# Shaping a minibinder against a carboxymuconolactone decarboxylase-like protein

The target is a bacterial carboxymuconolactone decarboxylase-like domain-containing protein.

Target sequence: MSETRTCNPAAPSIFTEQVAELVAIGAAIAANCEPCFKYHYDQARKLGVSDLDMRYAVDLAQKVKETPARAMLNLAERYLGKSTSETKAAADSCCVTNPETQAGHCK

Starting binder sequence: MSSSELSPELREELADAMREALRHIGPYYRGVSGEGTFEYVIDVALYIIYMVFARQHGLDPDEHEDEAMEISREVKEEYLEEVRNS

The two are predicted to dock like this:
Amino acid sequence: MSETRTCNPAAPSIFTEQVAELVAIGAAIAANCEPCFKYHYDQARKLGVSDLDMRYAVDLAQKVKETPARAMLNLAERYLGKSTSETKAAADSCCVTNPETQAGHCK
Amino acid sequence: MSSSELSPELREELADAMREALRHIGPYYRGVSGEGTFEYVIDVALYIIYMVFARQHGLDPDEHEDEAMEISREVKEEYLEEVRNS
Repeated sequence: MSETRTCNPAAPSIFTEQVAELVAIGAAIAANCEPCFKYHYDQARKLGVSDLDMRYAVDLAQKVKETPARAMLNLAERYLGKSTSETKAAADSCCVTNPETQAGHCK
Repeated sequence: MSSSELSPELREELADAMREALRHIGPYYRGVSGEGTFEYVIDVALYIIYMVFARQHGLDPDEHEDEAMEISREVKEEYLEEVRNS
């Protein structure tokens, strides 16, 4: 019988236990699942995954997660013009803004 | 190898790793995440796999991102069909 037991995919390019937990951490961010994040964070730590790699996975997940939202905002700007995000006082207003008299925020 | 095209062997390695990632996380997130969120979970998983793939092969991830997105889309569709049948 040939030795095929040593070809576990642990070495196949990239999908190791550590990478699997990095993926799961990113999934938790995408799913907005705090319990999922805590669980996979603990698993990743047990496997020796560095904080740097975990932050990398989180940053990647955040980039993917925010892309559709940014695209929708860009779409809205094409139809409605730019939002008031460039005028922060107006962005906080519940009604007509008076820049000076609304010190900071609409109550 | 530093061109914008991945070799057929590298394309298959990437696709296989993507399939493994989805099979790993799917059971945990399919039932918990809901329909719209699950697609984001998939997108994140595949993007992370691609970035790890690029790092391990010494590739510039920007050079191959379009090709990786194509592979991702194919794997995602395959996986979602698999999920619907299970």

All structures and binding effects described here are computed, and none has been measured.

## The helix 1 tyrosine and the middle of helix 2

The first design pairs Y29Q in the binder's helix 1 with I49V in helix 2, and is predicted to bind worse than the starting sequence. Y29 hydrogen-bonds to the backbone of target A24 and A28 and lies against target A27, A28, A31 and C36. Glutamine holds no lasting contact, although binder Y28 takes over some of these. V49 keeps target F15 but loses V23.

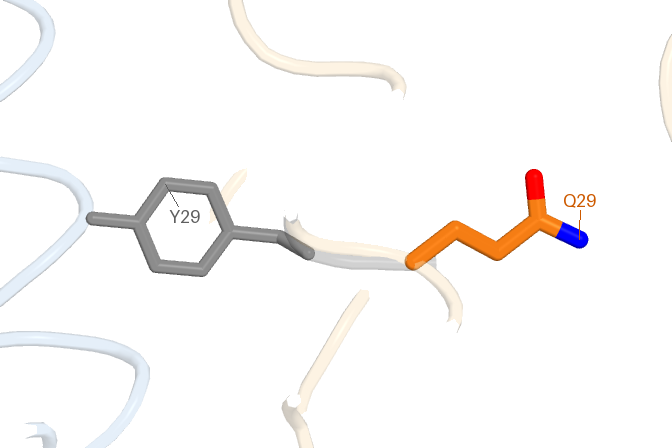
Y29Q, with the old binder overlaid on the new pose and no target residue near enough to draw; close-ups show old side chains in gray, new ones in orange and target residues in blue. In every panel, a dashed line is a polar contact in that particular model; the text follows the consensus of the predictions, so the two can differ.

Y29L with A45K ranks far lower, and no reliable complex emerges. Leucine removes the aromatic ring, while lysine puts a long, charged chain where alanine just brushes the nonpolar target V23. Either could be responsible.

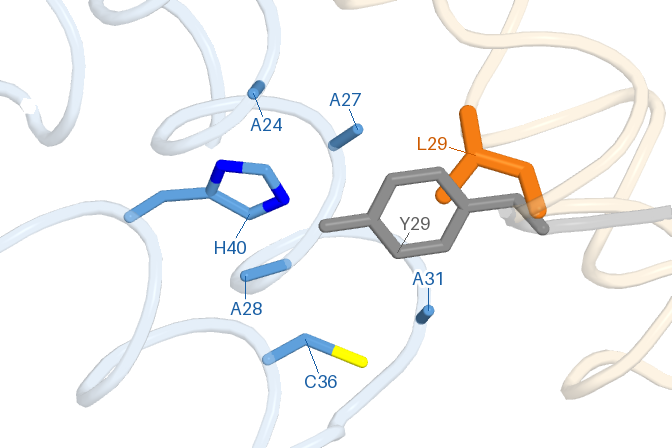
Y29L overlaid on the parent pose, with target A24, A27, A28, A31, C36 and H40.

Y29G with I48V is predicted to be very damaging. Glycine gives up the tyrosine's contacts and may loosen helix 1. In helix 2, V48 keeps target V23 and L60 but trades target A57 for L22.

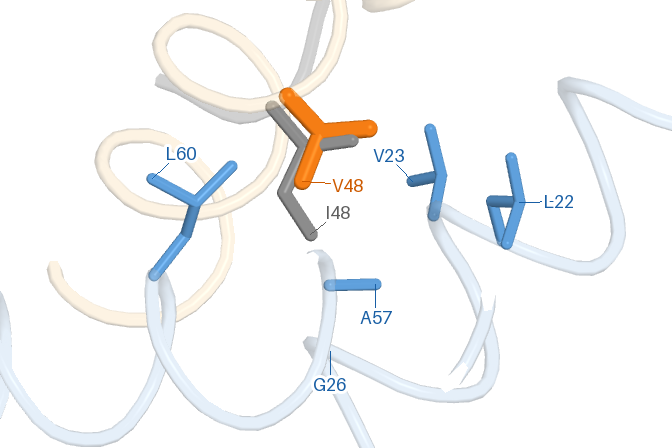
I48V among target L22, V23, G26, A57 and L60.

With V44W and A45M, the modelled interface deteriorates sharply, leaving no dependable binding mode. V44 nestles among target G26, A30, A61 and V64, so these bulkier replacements probably lack room despite being hydrophobic.

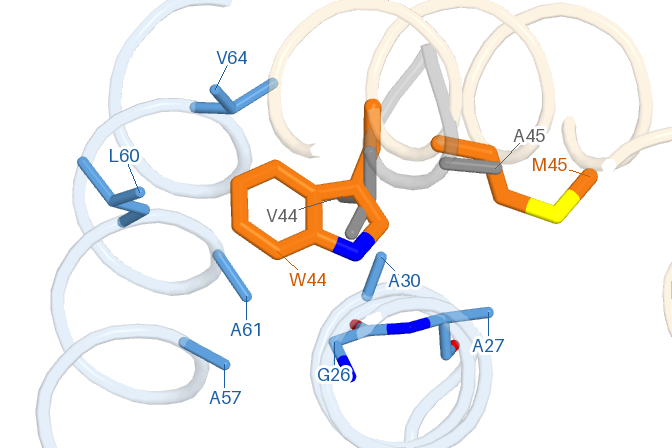
V44W and A45M with target G26, A27, A30, A57, L60, A61 and V64.

## The patch around target L60

Y47F with M51F is predicted to be tolerated, ranking about level, and is not adopted. F47 still covers target L60 and V64, suggesting that the hydroxyl is dispensable. F51 adds target Y56 to its contact with target L60. Elsewhere, binder E20 gains a hydrogen bond to target S13, while binder Y29 loses its bonds to the target backbone.

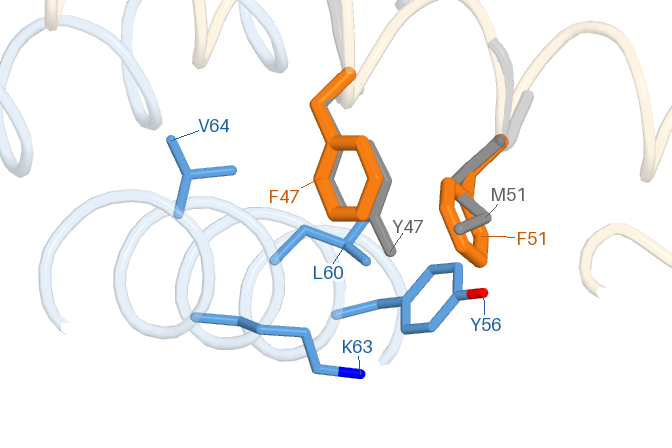
Y47F and M51F beside target Y56, L60, K63 and V64.

E13R with Y47W ranks lower. In helix 1, E13 has no stable partner and arginine only grazes target A11, while tryptophan retains target L60 and V64. Binder Y29 loses its hydrogen bond to target A28, but so it does in the previous design, leaving the decline unexplained.

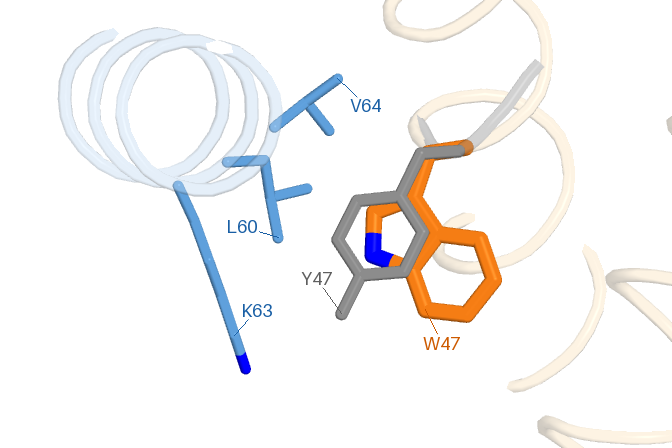
Y47W beside target L60, K63 and V64.

## Both helices along the stretch from target I14 to A31

I25T with I49Q is predicted to bind much worse, with no trustworthy placement. I49 rests on target F15 and V23, and helix 1's I25 skims target V23, A24 and A27. Polar replacements probably suit this oily surface poorly.

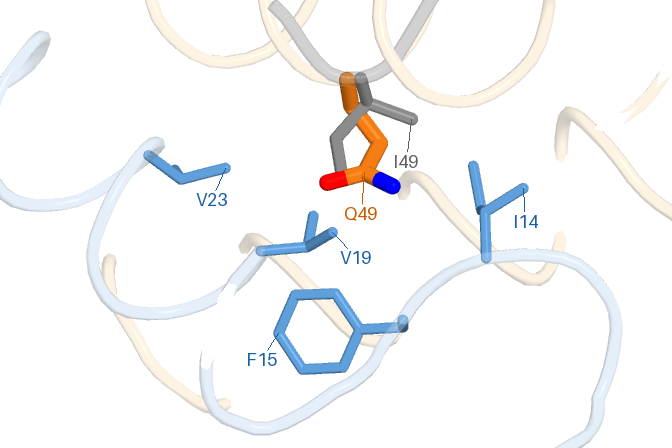
I49Q overlaid on the parent pose, with target I14, F15, V19 and V23.

H24L with V41E is predicted to be damaging. In helix 1, L24 keeps target A20 but loses F15. In helix 2, E41 loses target A27 and sets a charge beside target A30 and A31, whose methyl groups cannot compensate it. Binder Y29 also slips off target A28 and C36.

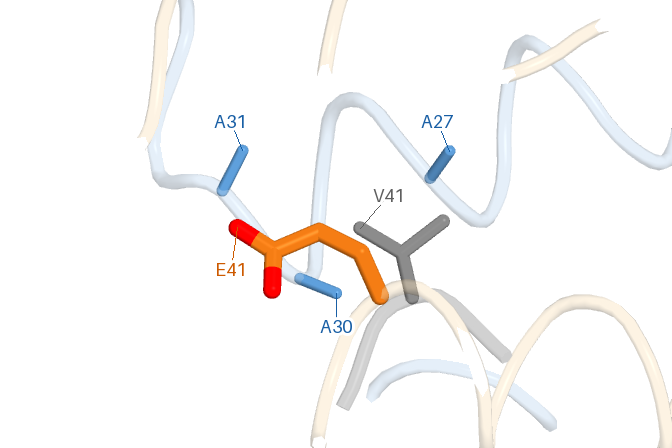
V41E facing target A27, A30 and A31.

A21L with R55S ranks far lower and yields no credible complex. Leucine may crowd target F15, against which helix 1's A21 sits, and serine cannot replace the salt bridge from helix 2's R55 to target D53.

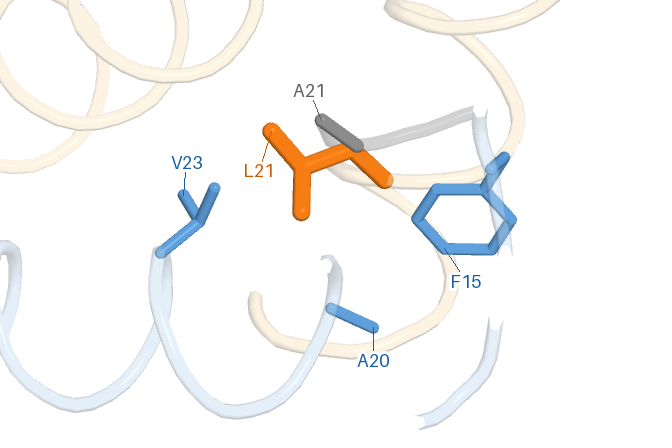
A21L near target F15, A20 and V23.

With H24E and Q56H, the modelled interface improves, and both mutations enter the parent sequence. E24 keeps target F15 but leaves A20, while H56 in helix 2 meets target I14 as glutamine does. Binder E20 gains a hydrogen bond to target S13, binder I48 reaches target L22, and binder Y29 loses its bonds to the target backbone. These shifts do not clearly explain the gain, and neither mutation can take sole credit.

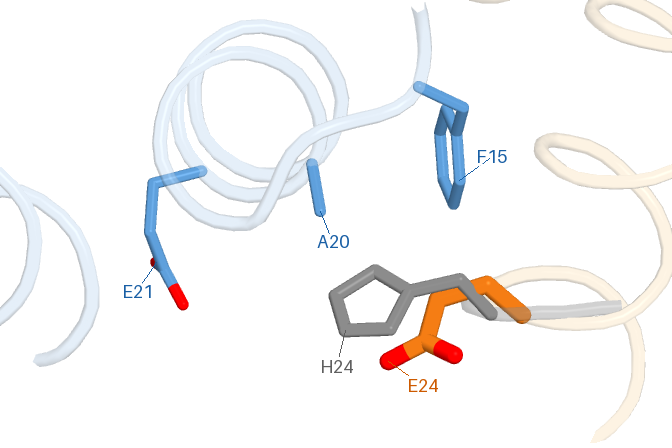
H24E near target F15, A20 and E21.

A17N with R55K is predicted to bind much worse than this new parent sequence. N17 in helix 1 still meets target I14, now offering a polar amide to a hydrocarbon. Lysine keeps the positive charge but loses the salt bridge to target D53 and merely brushes target Y56, so charge alone may not suffice.

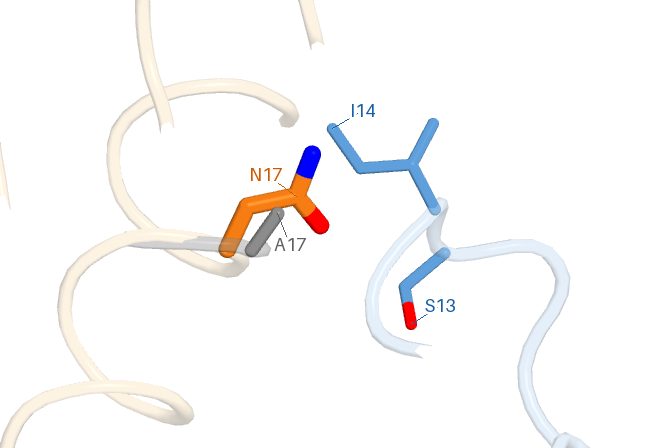
A17N beside target S13 and I14.

A21Y with V44Q is predicted to be severely damaging, and the binder's position becomes uncertain. Tyrosine probably overfills alanine's space against target F15 and V23, while glutamine brings a polar group into valine's nonpolar niche.

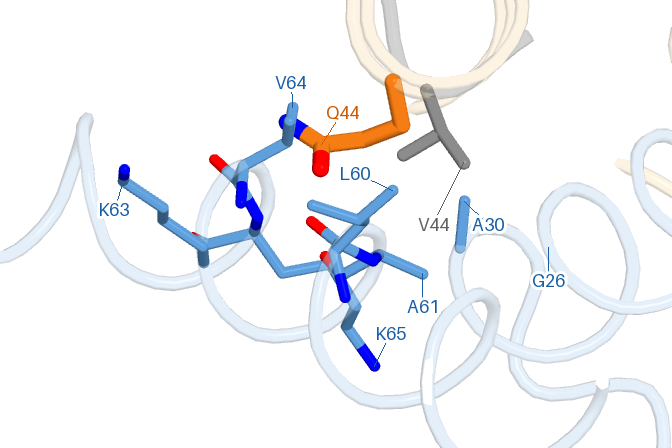
V44Q overlaid on the parent pose, with target G26, A30, L60, A61, K63, V64 and K65.

Y29F with I49S ranks lower. Phenylalanine preserves the ring's contacts with target A27, A31 and C36 and adds A28. Serine loses target F15 and scarcely reaches V23, making it the likelier cause, though it is not tested alone.

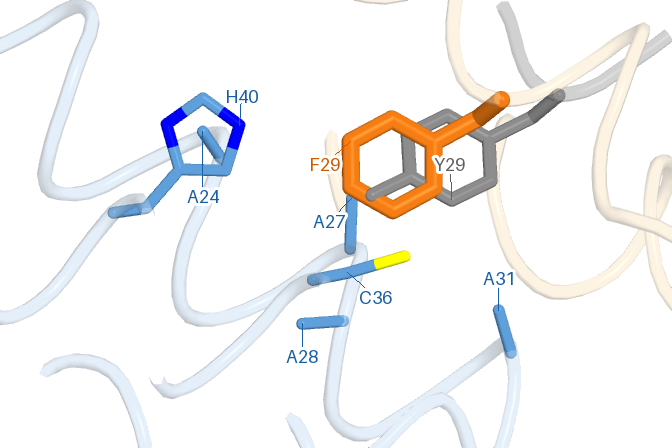
Y29F with target A24, A27, A28, A31, C36 and H40.

With A45P and F53L, the modelled interface deteriorates greatly, and no convincing arrangement remains. Proline probably distorts helix 2 opposite target V23, and leucine removes the ring that leans on target I14.

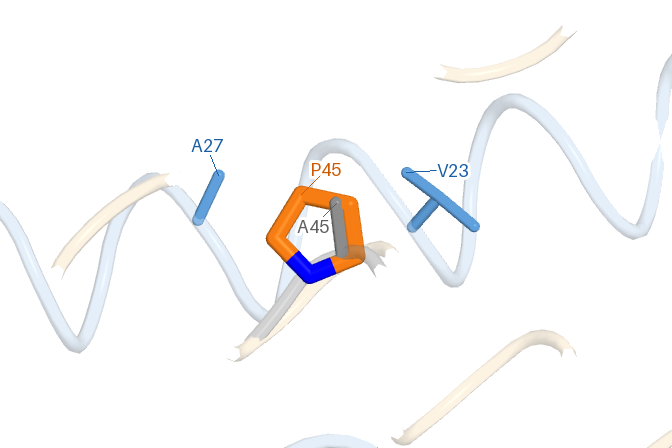
A45P opposite target V23 and A27.

A45L with F53Y ranks far lower. L45 engages target V23 more fully than alanine does, and Y53 keeps target I14. However, binder I48 loses target L22 and binder M51 loses target Y56, so added bulk may be prying helix 2 away.

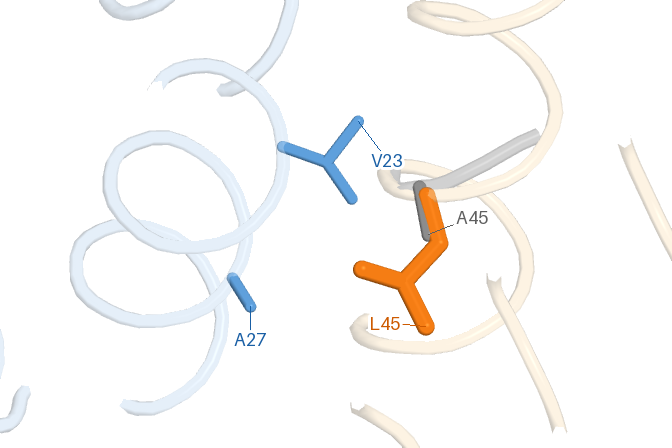
A45L opposite target V23 and A27.

## The interface rim and helix 2

E20K with S33A is predicted to be tolerated, with no clear gain, so the parent sequence stays. K20 keeps target F15 but drops the hydrogen bond to target S13, and binder loop position 33, previously free, now grazes target A31. Binder Y29 regains its bonds to the target backbone, possibly offsetting the loss.

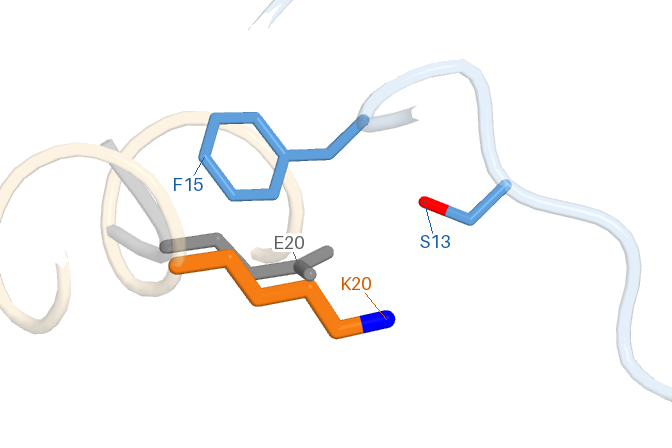
E20K beside target S13 and F15.

G36Q with Y40N is predicted to bind better, and both mutations join the parent sequence. Position 36 has no lasting target contact before or after. Y40 lies against target P68, whereas N40 only skims target A30. The contacts do not explain the gain, although replacing a flexible glycine might steady helix 2.

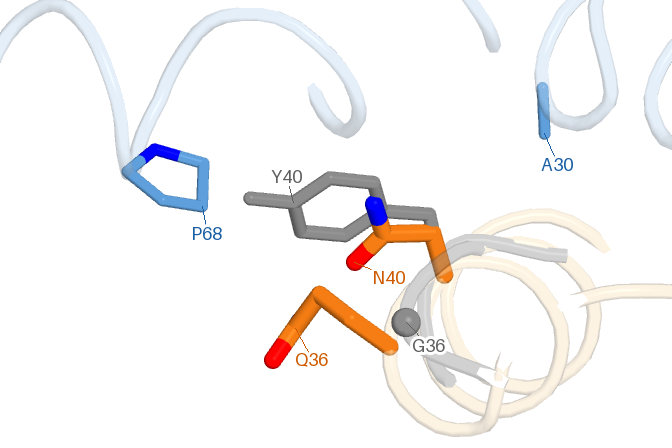
Y40N and G36Q with target A30 and P68.

Y47D with I49D is predicted to be very damaging, leaving no reliable bound structure. In the parent sequence, Y47 covers target L60 and V64 and hydrogen-bonds to target K63, while I49 covers target F15 and V23. Short, charged aspartates are probably costly to bury on these hydrophobic patches.

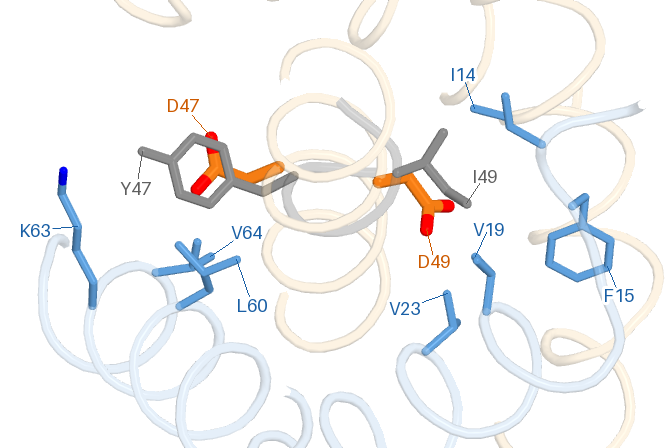
I49D and Y47D overlaid on the parent pose, with target I14, F15, V19, V23, L60, K63 and V64.

E24S with N40F ranks about level with the parent sequence and is not kept. Serine retains target F15, suggesting that glutamate is not essential there. F40 spreads over target A30, V64 and K65, while binder I25 loses target A27. The broader contact at position 40 comes with no net predicted benefit.

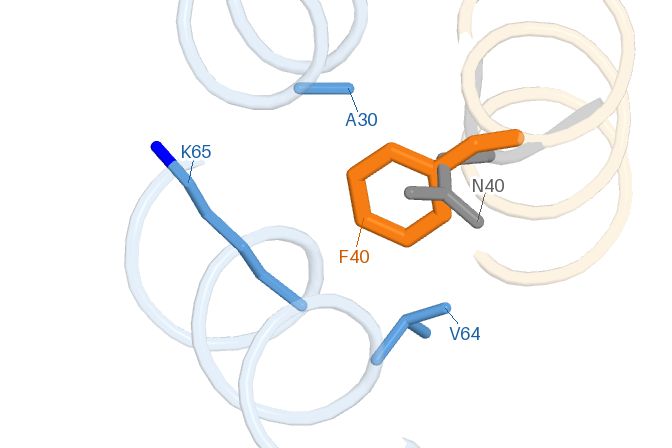
N40F beside target A30, V64 and K65.

## What the target wants from a binder

The best design carries H24E, G36Q, Y40N and Q56H. It ranks far higher than the start, and its interface is predicted with confidence.

Final binder sequence: MSSSELSPELREELADAMREALREIGPYYRGVSGEQTFENVIDVALYIIYMVFARHHGLDPDEHEDEAMEISREVKEEYLEEVRNS

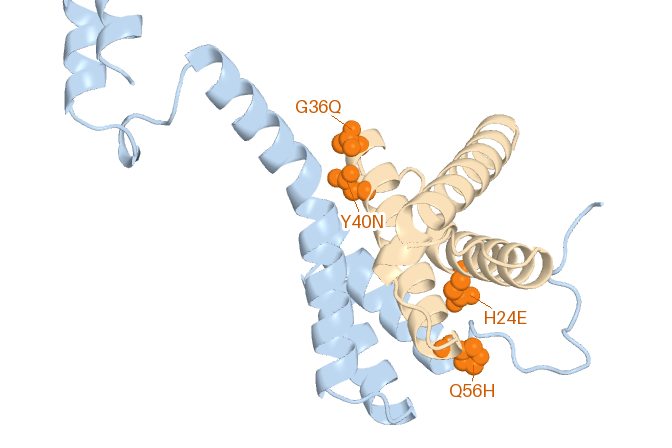
The final complex, with the target in pale blue, the binder in pale orange and the mutated side chains as orange spheres.

The predictions favor a closely fitted hydrophobic face on helix 2. Binder V41 and V44 suit the target's alanine-rich surface, binder Y47, I48 and M51 surround target L60, and binder I49 spans target F15 and V23. Binder V52 meets target V19, and binder F53 meets target I14. The predictions also favor an aromatic ring at binder position 29, small side chains at 17, 21 and 45, and arginine at 55 opposite target D53.

Designs that put polar groups at binder positions 41, 44 or 49, enlarge those alanines or remove the ring at 29 all rank lower. Because mutations come in pairs, each positional preference is an inference. The predicted gains come from leaving the core intact and varying its edges, at binder positions 24 and 56 together and at 36 and 40 together.